Side-chain swaps in a nanobody against a Bifidobacterium helix-turn-helix protein

An arginine on a helix stands out at this site, met in the starting nanobody by two aromatic rings, a salt bridge and a backbone hydrogen bond. It belongs to the target, a DNA-binding helix-turn-helix protein from Bifidobacterium. All structures and effects described here are computed predictions, and none has been checked by experiment.

Target sequence: MMMIQNLRKLMRANHVKQRELASVLGVSEQAVSDKFHGRTNFTLRDLSRIADYFDVSLDYLTGRSDYAKPLEVA

Starting nanobody: QLQLQESGPGLVKPSETLSLTCTVSGGSISIRGLAWGWIRQPPGKGLEWIGDIQDSGFTLYNPSLENRVTISVDTSKNQFSLKLSSVTAADTAVYYCARYDLSKDQDIDSPVRGQGTLVTVSS

The predicted pose of the binder on its target:
Amino acid sequence: MMMIQNLRKLMRANHVKQRELASVLGVSEQAVSDKFHGRTNFTLRDLSRIADYFDVSLDYLTGRSDYAKPLEVA
Amino acid sequence: QLQLQESGPGLVKPSETLSLTCTVSGGSISIRGLAWGWIRQPPGKGLEWIGDIQDSGFTLYNPSLENRVTISVDTSKNQFSLKLSSVTAADTAVYYCARYDLSKDQDIDSPVRGQGTLVTVSS
């Protein structure tokens, strides 16, 4: 799933630990691991919190855009 | 047990391609749920994630490097490699190969790493 890949990229590139993501989502580290493993889903609320935390668009996070931020219109 | 060993030239000239190989022993590079990648540490600076290649063959690269980096795997030799093109002095660093558990190792510090190899970019 492209969203999980983009999230991995953001965490690795920005030095964000799994414990820190757990805090952002309001869940345990094991719950985060379950989401990455695919046993449970990232909810829409999860995606909103992730997008806000990393300052990226939902389009980027979900794989609808290659750009981390919304394109500016000239 | 599981061991990761970096190998390759320690000195690379500016504008050339940095090329490193990681030899994996004590485990198979083909195990599902893993990814294999590279991290570097420039002198006096923190760790920087370069990229990794997942068990599916999907590659994930740091956006700051993605135009210059290629990571590939050779399963017959139980090895994976890094090529970083058009190097400058800014690419001087200790380079580590790494193994990621795709469910647990989302950050730069959690993967199993090799001992590291210094690569100097200099005329």
């Amino acid at each position: 799933m492209m969203m999980i890949q983009n999230l991995r990229k953001l965490m690795r590139a920005n030095h964000v630990k799994q414990r820190e993501l757990a805090s952002v989502l309001g869940v345990s580290e094991q719950a985060v691991s379950d989401k990455f493993h695919g046993r449970t889903n990232f909810t829409l609320r999860d995606l909103s919190r992730i997008a806000d935390y990393f300052d990226v668009s939902l389009d980027y996070l979900t794989g609808r855009s290659d750009y981390a931020k919304p394109l500016e219109v000239a | 047990q599981l061991q990761l060993q970096e190998s390759g030239p320690g000195l690379v000239k500016p504008s050339e391609t940095l090329s490193l190989t990681c030899t994996v022993s004590g485990g198979s590079i083909s195990i599902r749920g893993l990814a294999w990648g590279w991290i570097r540490q420039p002198p006096g600076k923190g760790l920087e994630w370069i990229g990794d290649i997942q068990d599916s063959g999907f590659t994930l690269y740091n956006p700051s490097l993605e135009n210059r980096v290629t990571i590939s795997v050779d399963t017959s030799k139980n090895q994976f490699s890094l090529k970083l093109s058009s190097v400058t002095a800014a690419d001087t660093a200790v380079y580590y190969c790494a193994r990621y558990d795709l469910s647990k190792d989302q950050d730069i510090d959690s993967p199993v790493r090799g001992q590291g190899t210094l690569v100097t970019v200099s005329s």

Numbering is sequential along each chain and follows no antibody scheme, and the target arginine is Arg12. Each mutant is made from, and compared with, the best design so far, called the reference.

Looking at I108W, the predicted binding verdict is unfavorable. Ile108 in the nanobody's CDR3 rests against target His15, and with tryptophan there the complex cannot be placed reliably. The large ring may not fit beside this target loop.

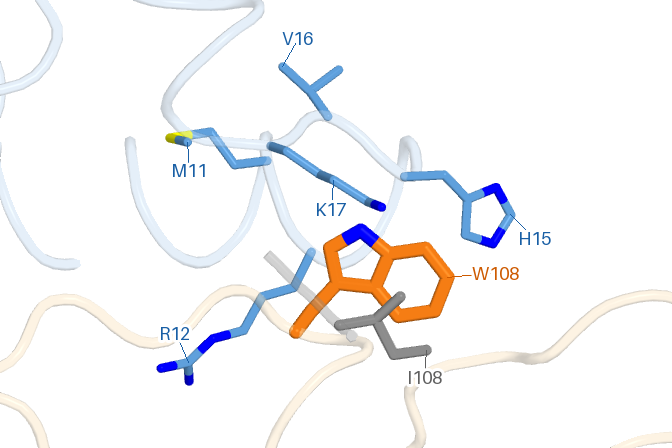
I108W near target Arg12, His15 and Lys17, with the old side chain gray, the new one orange and target residues blue. In every panel, a dashed line is a polar contact in that particular model; the description keeps to bonds found in a majority of the models.

With L102D and Q106L together, predicted affinity worsens sharply. In CDR3, Leu102 lies against target Arg8 and makes a backbone hydrogen bond to it, while Gln106 hydrogen-bonds to Arg8 and touches target Met11 and Phe36. The mutant has no dependable binding mode, and the blame cannot be divided between the swaps.

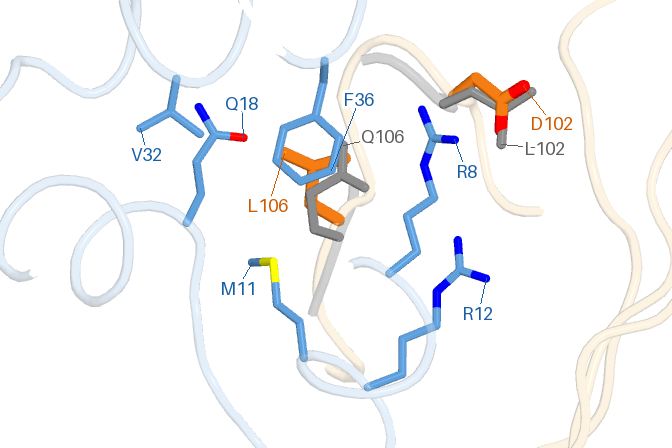
L102D and Q106L among target Arg8, Met11, Arg12 and Phe36.

If D52S is made, binding is predicted to be far poorer. Asp52 in CDR2 forms the salt bridge with target Arg12. Serine is shorter and uncharged, which probably explains why the model no longer finds a convincing complex.

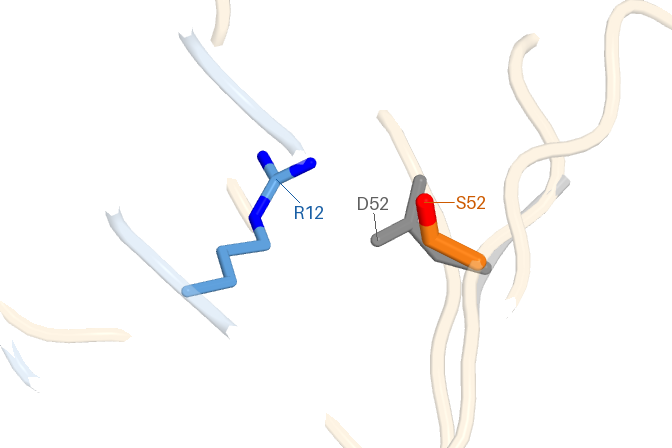
D52S beside target Arg12, with the mutant laid onto the reference pose.

The takeaway for D107V is that modelled binding deteriorates badly. Asp107 in CDR3 lies against target Lys17 and pairs with its charge. Valine cannot form that salt bridge, a likely reason the nanobody's placement becomes uncertain.

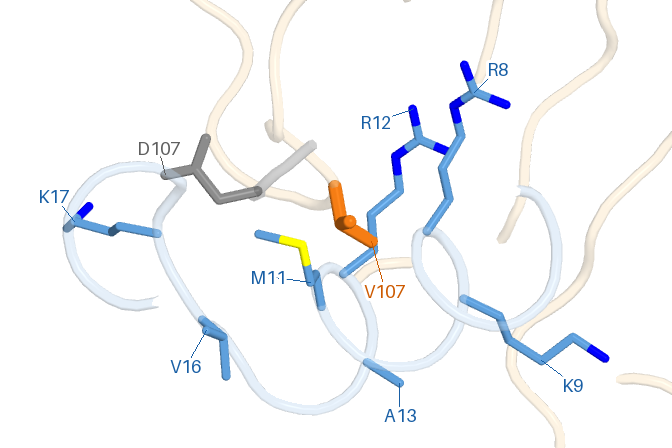
D107V near target Arg12, Val16 and Lys17, with the mutant laid onto the reference pose.

Owing to Y100F, the complex is predicted to strengthen. This CDR3 ring sits against target Arg12 with or without its hydroxyl. Nearby in the nanobody, Gln106 gains a backbone hydrogen bond to Arg12 and Ile108 comes into contact with it, while Ser103 leaves target His37. Removing the hydroxyl may let the loop close more snugly around the arginine. Y100F is carried into the reference.

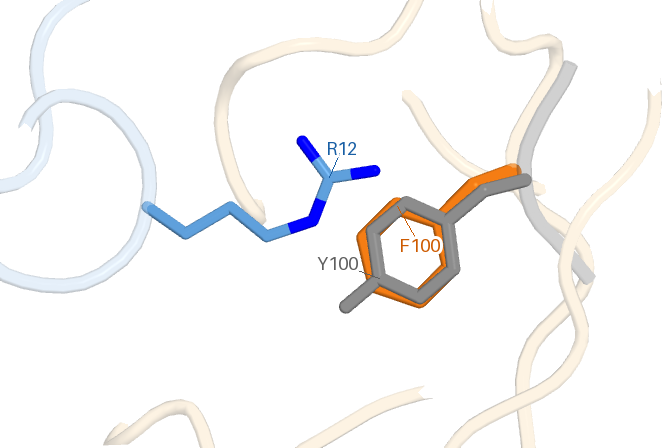
Y100F beside target Arg12.

For L102I, the computed verdict on binding is strongly unfavorable. Leu102's contacts with target Arg8 give way to an unresolved interface. Isoleucine matches leucine in size but branches closer to the main chain, so side-chain shape seems to matter here.

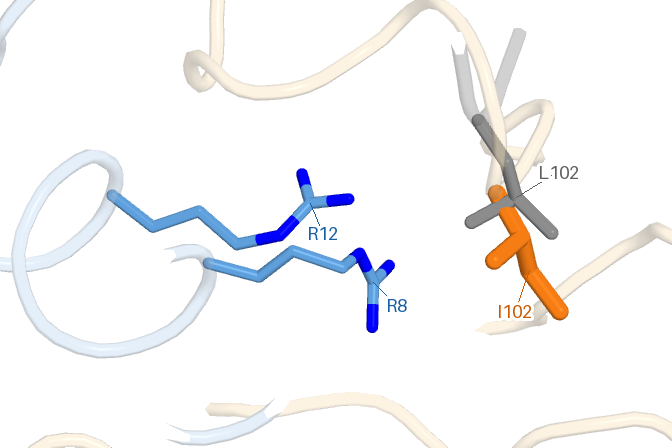
L102I beside target Arg8 and Arg12.

With L60F, expected affinity falls steeply. Leu60 in CDR2 fits against Gln5, Arg8 and Lys9 on the target helix, whereas the mutant yields no trustworthy pose. A rigid ring may be too bulky for that space.

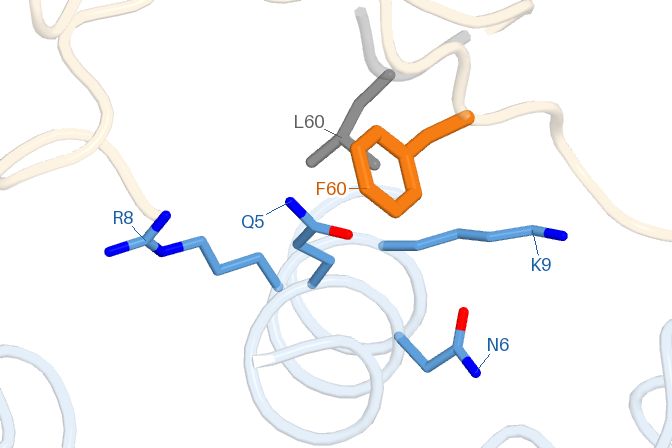
L60F near target Gln5, Asn6, Arg8 and Lys9.

If F58E is made, binding is expected to be poorer. Phe58 in CDR2 covers target Met2 and Gln5. Glutamate stays against Gln5 and adds a hydrogen bond to it, but gives up Met2. Leu60 also loses target Arg8, and Gln106 its backbone bond to Arg12. The new polar contact apparently does not repay these losses.

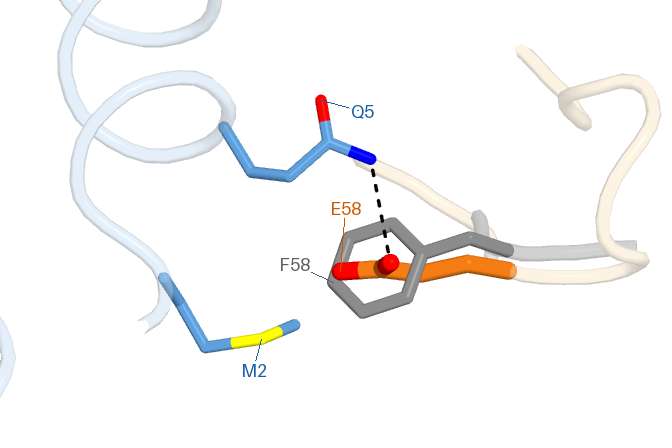
F58E beside target Met2 and Gln5.

The takeaway for Q54H is a severe drop in predicted binding. Gln54 in CDR2 hydrogen-bonds to target Gln5, and with histidine no clear binding mode emerges. The shorter, stiffer side chain may be unable to reproduce the amide's geometry.

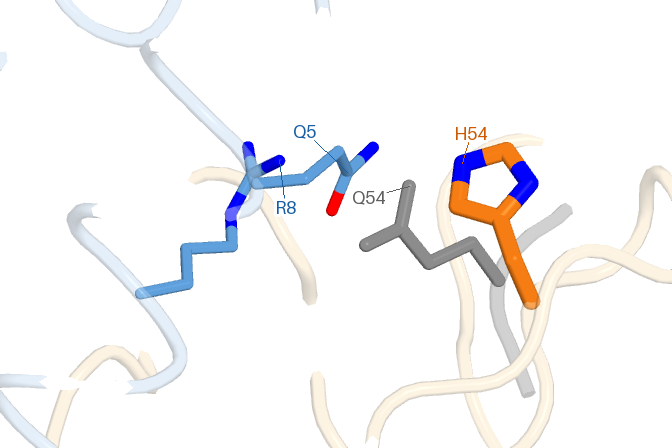
Q54H near target Gln5 and Arg8.

Owing to L60I, the modelled complex strengthens. Isoleucine keeps leucine's contacts with target Arg8 and Lys9 and drops the one with Gln5. Its shape may suit the hydrocarbon stems of those basic residues, though the contacts alone do not explain the gain. L60I joins Y100F in the reference.

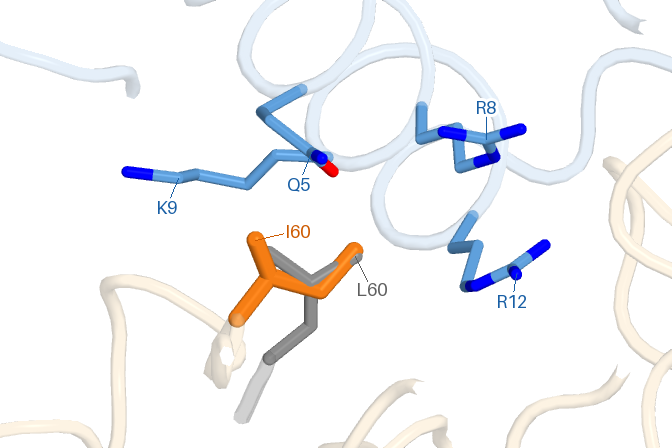
L60I among target Gln5, Arg8, Lys9 and Arg12.

Looking at D109I, the predicted verdict is heavily unfavorable. Asp109 provides CDR3's other salt bridge to target Lys17, and with isoleucine the nanobody cannot be positioned with confidence. Asp107 alone seems insufficient to hold the loop at that lysine.

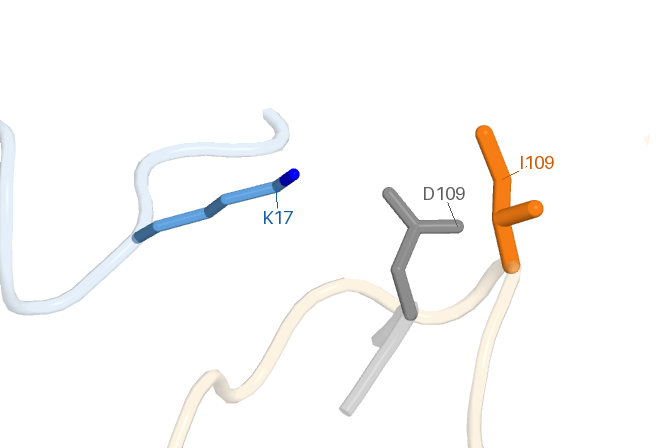
D109I beside target Lys17.

With S103P, computed affinity worsens greatly. In the current reference, Ser103 of CDR3 makes backbone hydrogen bonds to target Gln18 and Ser33. Proline instead presses against Gln18, Val32 and Phe36, and the pose shifts. Nanobody Arg32 and Asp101 reach target His37, and Asp52 gains a salt bridge to target Arg8. In the framework, however, Leu47 loses its backbone bond to target His15, and Trp49 leaves target Lys9 and Ala13. Proline lacks an amide hydrogen and restricts the main chain, which plausibly forces this rearrangement.

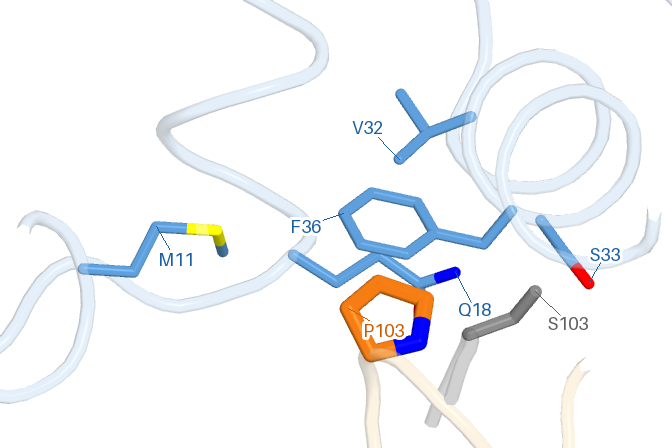
S103P near target Gln18, Val32, Ser33 and Phe36, with the reference nanobody laid onto the new pose.

If Q106F and D107N are made together, binding is predicted to be much poorer. Gln106 now touches target Met11 and Phe36, hydrogen-bonds to Gln18 and has a backbone bond to Arg12, while Asp107 pairs with target Lys17. The mutant gives no reliable complex. Losing the polar glutamine, the charge or both could be responsible.

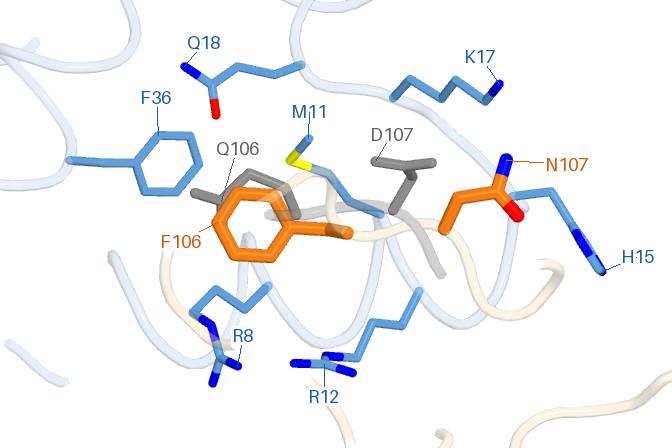
Q106F and D107N among target Met11, Arg12, Lys17, Gln18 and Phe36.

The takeaway for F58I is that predicted binding holds roughly steady. In this reference Phe58 touches only target Gln5, and isoleucine does the same, while Ser103 regains target His37. The ring appears dispensable, but the swap brings no clear gain and the reference is unchanged.

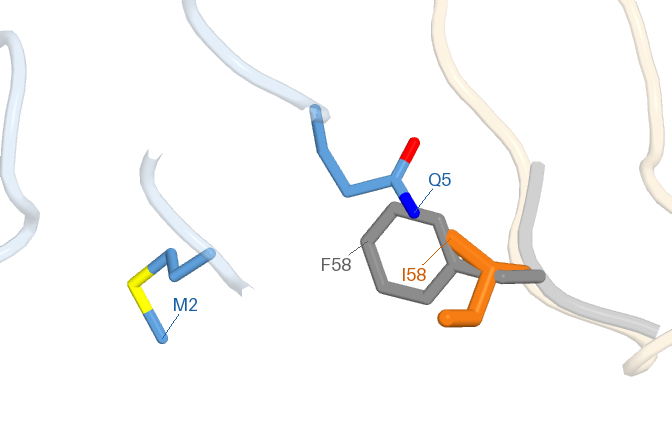
F58I beside target Met2 and Gln5.

Owing to F58L and D107L together, the complex is expected to weaken drastically. The swaps replace side chains facing target Gln5 and Lys17, respectively, and leave the pose undetermined. Given D107V, the missing salt bridge is the likelier cause, although neither leucine is tested alone.

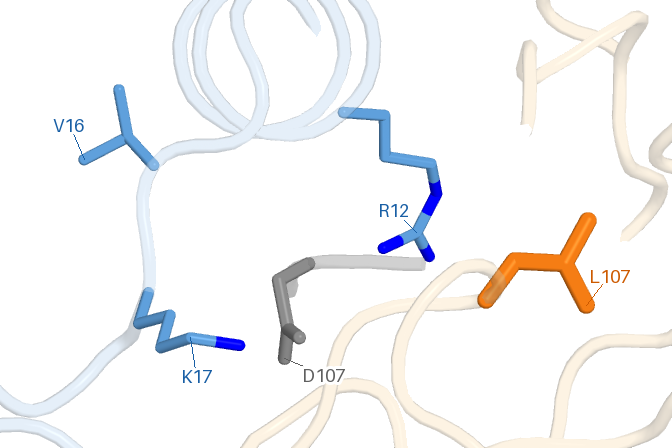
D107L near target Arg12, Val16 and Lys17, with the mutant laid onto the reference pose.

For L102F, the modelled binding verdict is very unfavorable. Leu102 sits against target Arg8, but phenylalanine produces no credible arrangement. Together with L102I, this suggests that hydrophobicity is not enough and that the position depends on leucine's particular shape.

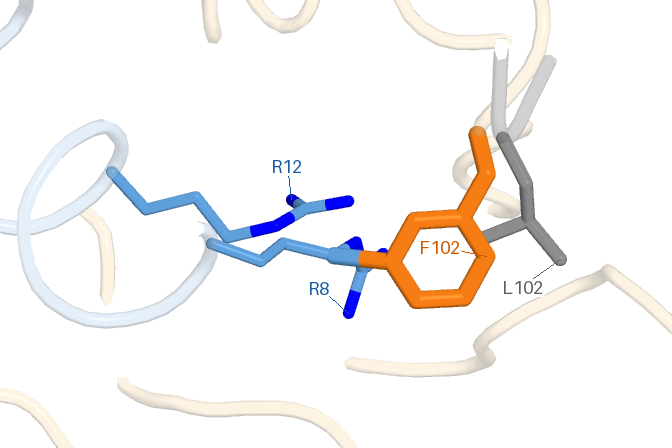
L102F beside target Arg8 and Arg12.

With I108V, predicted affinity drops a long way. Ile108 now spans target Arg12 and His15, and trimming one carbon leaves the interface in doubt. Valine may be too short to reach both, much as tryptophan may be too large for the space.

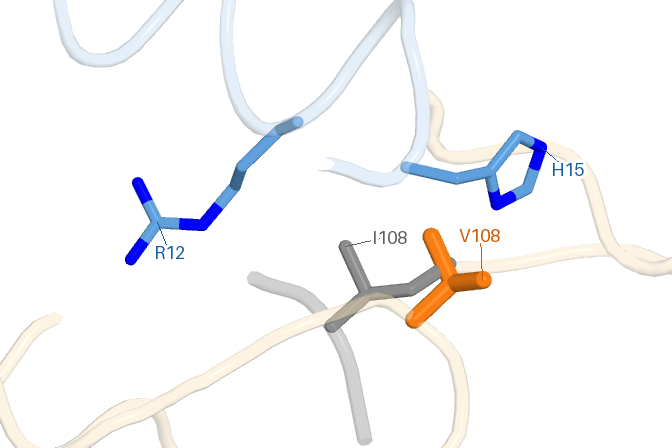
I108V beside target Arg12 and His15.

If F58I and P111A are made together, binding is predicted to be better. Ile58 keeps the contact with target Gln5, and CDR3 position 111 has no lasting target contact as either proline or alanine. Since F58I alone is neutral, the gain seems to need P111A, by itself or in combination. The contacts do not explain it, though alanine may relax the loop. Both swaps enter the reference.

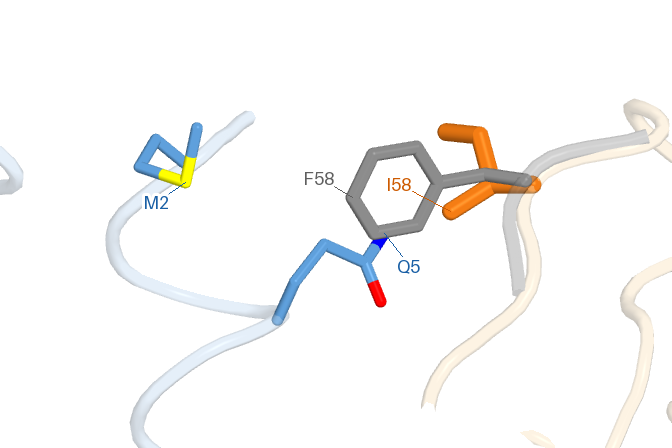
F58I near target Met2 and Gln5.

The takeaway for I60D is that computed binding deteriorates severely. Ile60 lies along target Arg8 and Lys9, and although an acid might seem a natural partner for them, aspartate gives no well-defined complex. This position probably meets their hydrocarbon stems, where a charge would be poorly solvated.

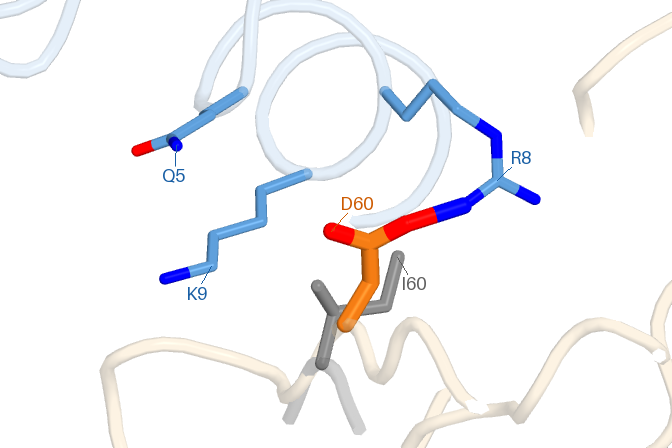
I60D near target Gln5, Arg8 and Lys9.

The best design overall carries F58I, L60I, Y100F and P111A. Its interface is modelled with confidence, and its predicted binding is far better than that of the starting nanobody.

Final nanobody: QLQLQESGPGLVKPSETLSLTCTVSGGSISIRGLAWGWIRQPPGKGLEWIGDIQDSGITIYNPSLENRVTISVDTSKNQFSLKLSSVTAADTAVYYCARFDLSKDQDIDSAVRGQGTLVTVSS

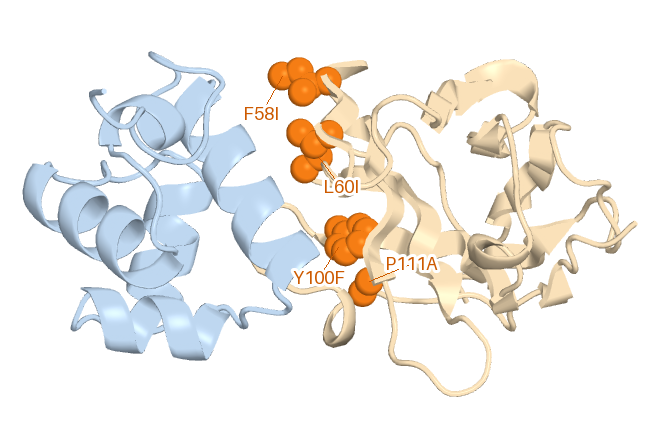
The whole final complex, with the target pale blue, the nanobody pale orange and the side chains that differ from the start as orange spheres.

The predictions favor a binder that meets this basic surface with precisely placed acids and closely fitted nonpolar side chains. Target Arg12 takes a salt bridge from Asp52 and packing from Trp49, Ile108 and Phe100, where phenylalanine is preferred to tyrosine. Target Lys17 calls for both Asp107 and Asp109. Along the target's Gln5, Arg8 and Lys9, the favored partners are a hydrogen-bonding glutamine at 54, isoleucine or phenylalanine at 58, isoleucine at 60 and leucine at 102. Ser103 and Gln106 extend the modelled interface toward target Gln18, Ser33 and Phe36, although Gln106 is never varied alone.

The same predictions argue against removing any of the salt-bridging aspartates, adding acids at the packing positions 58 and 60, or placing histidine at 54 or proline at 103. Aromatic rings fare poorly at 60, 102 and 108, and at 102 and 108 even a close aliphatic relative carries a large predicted cost.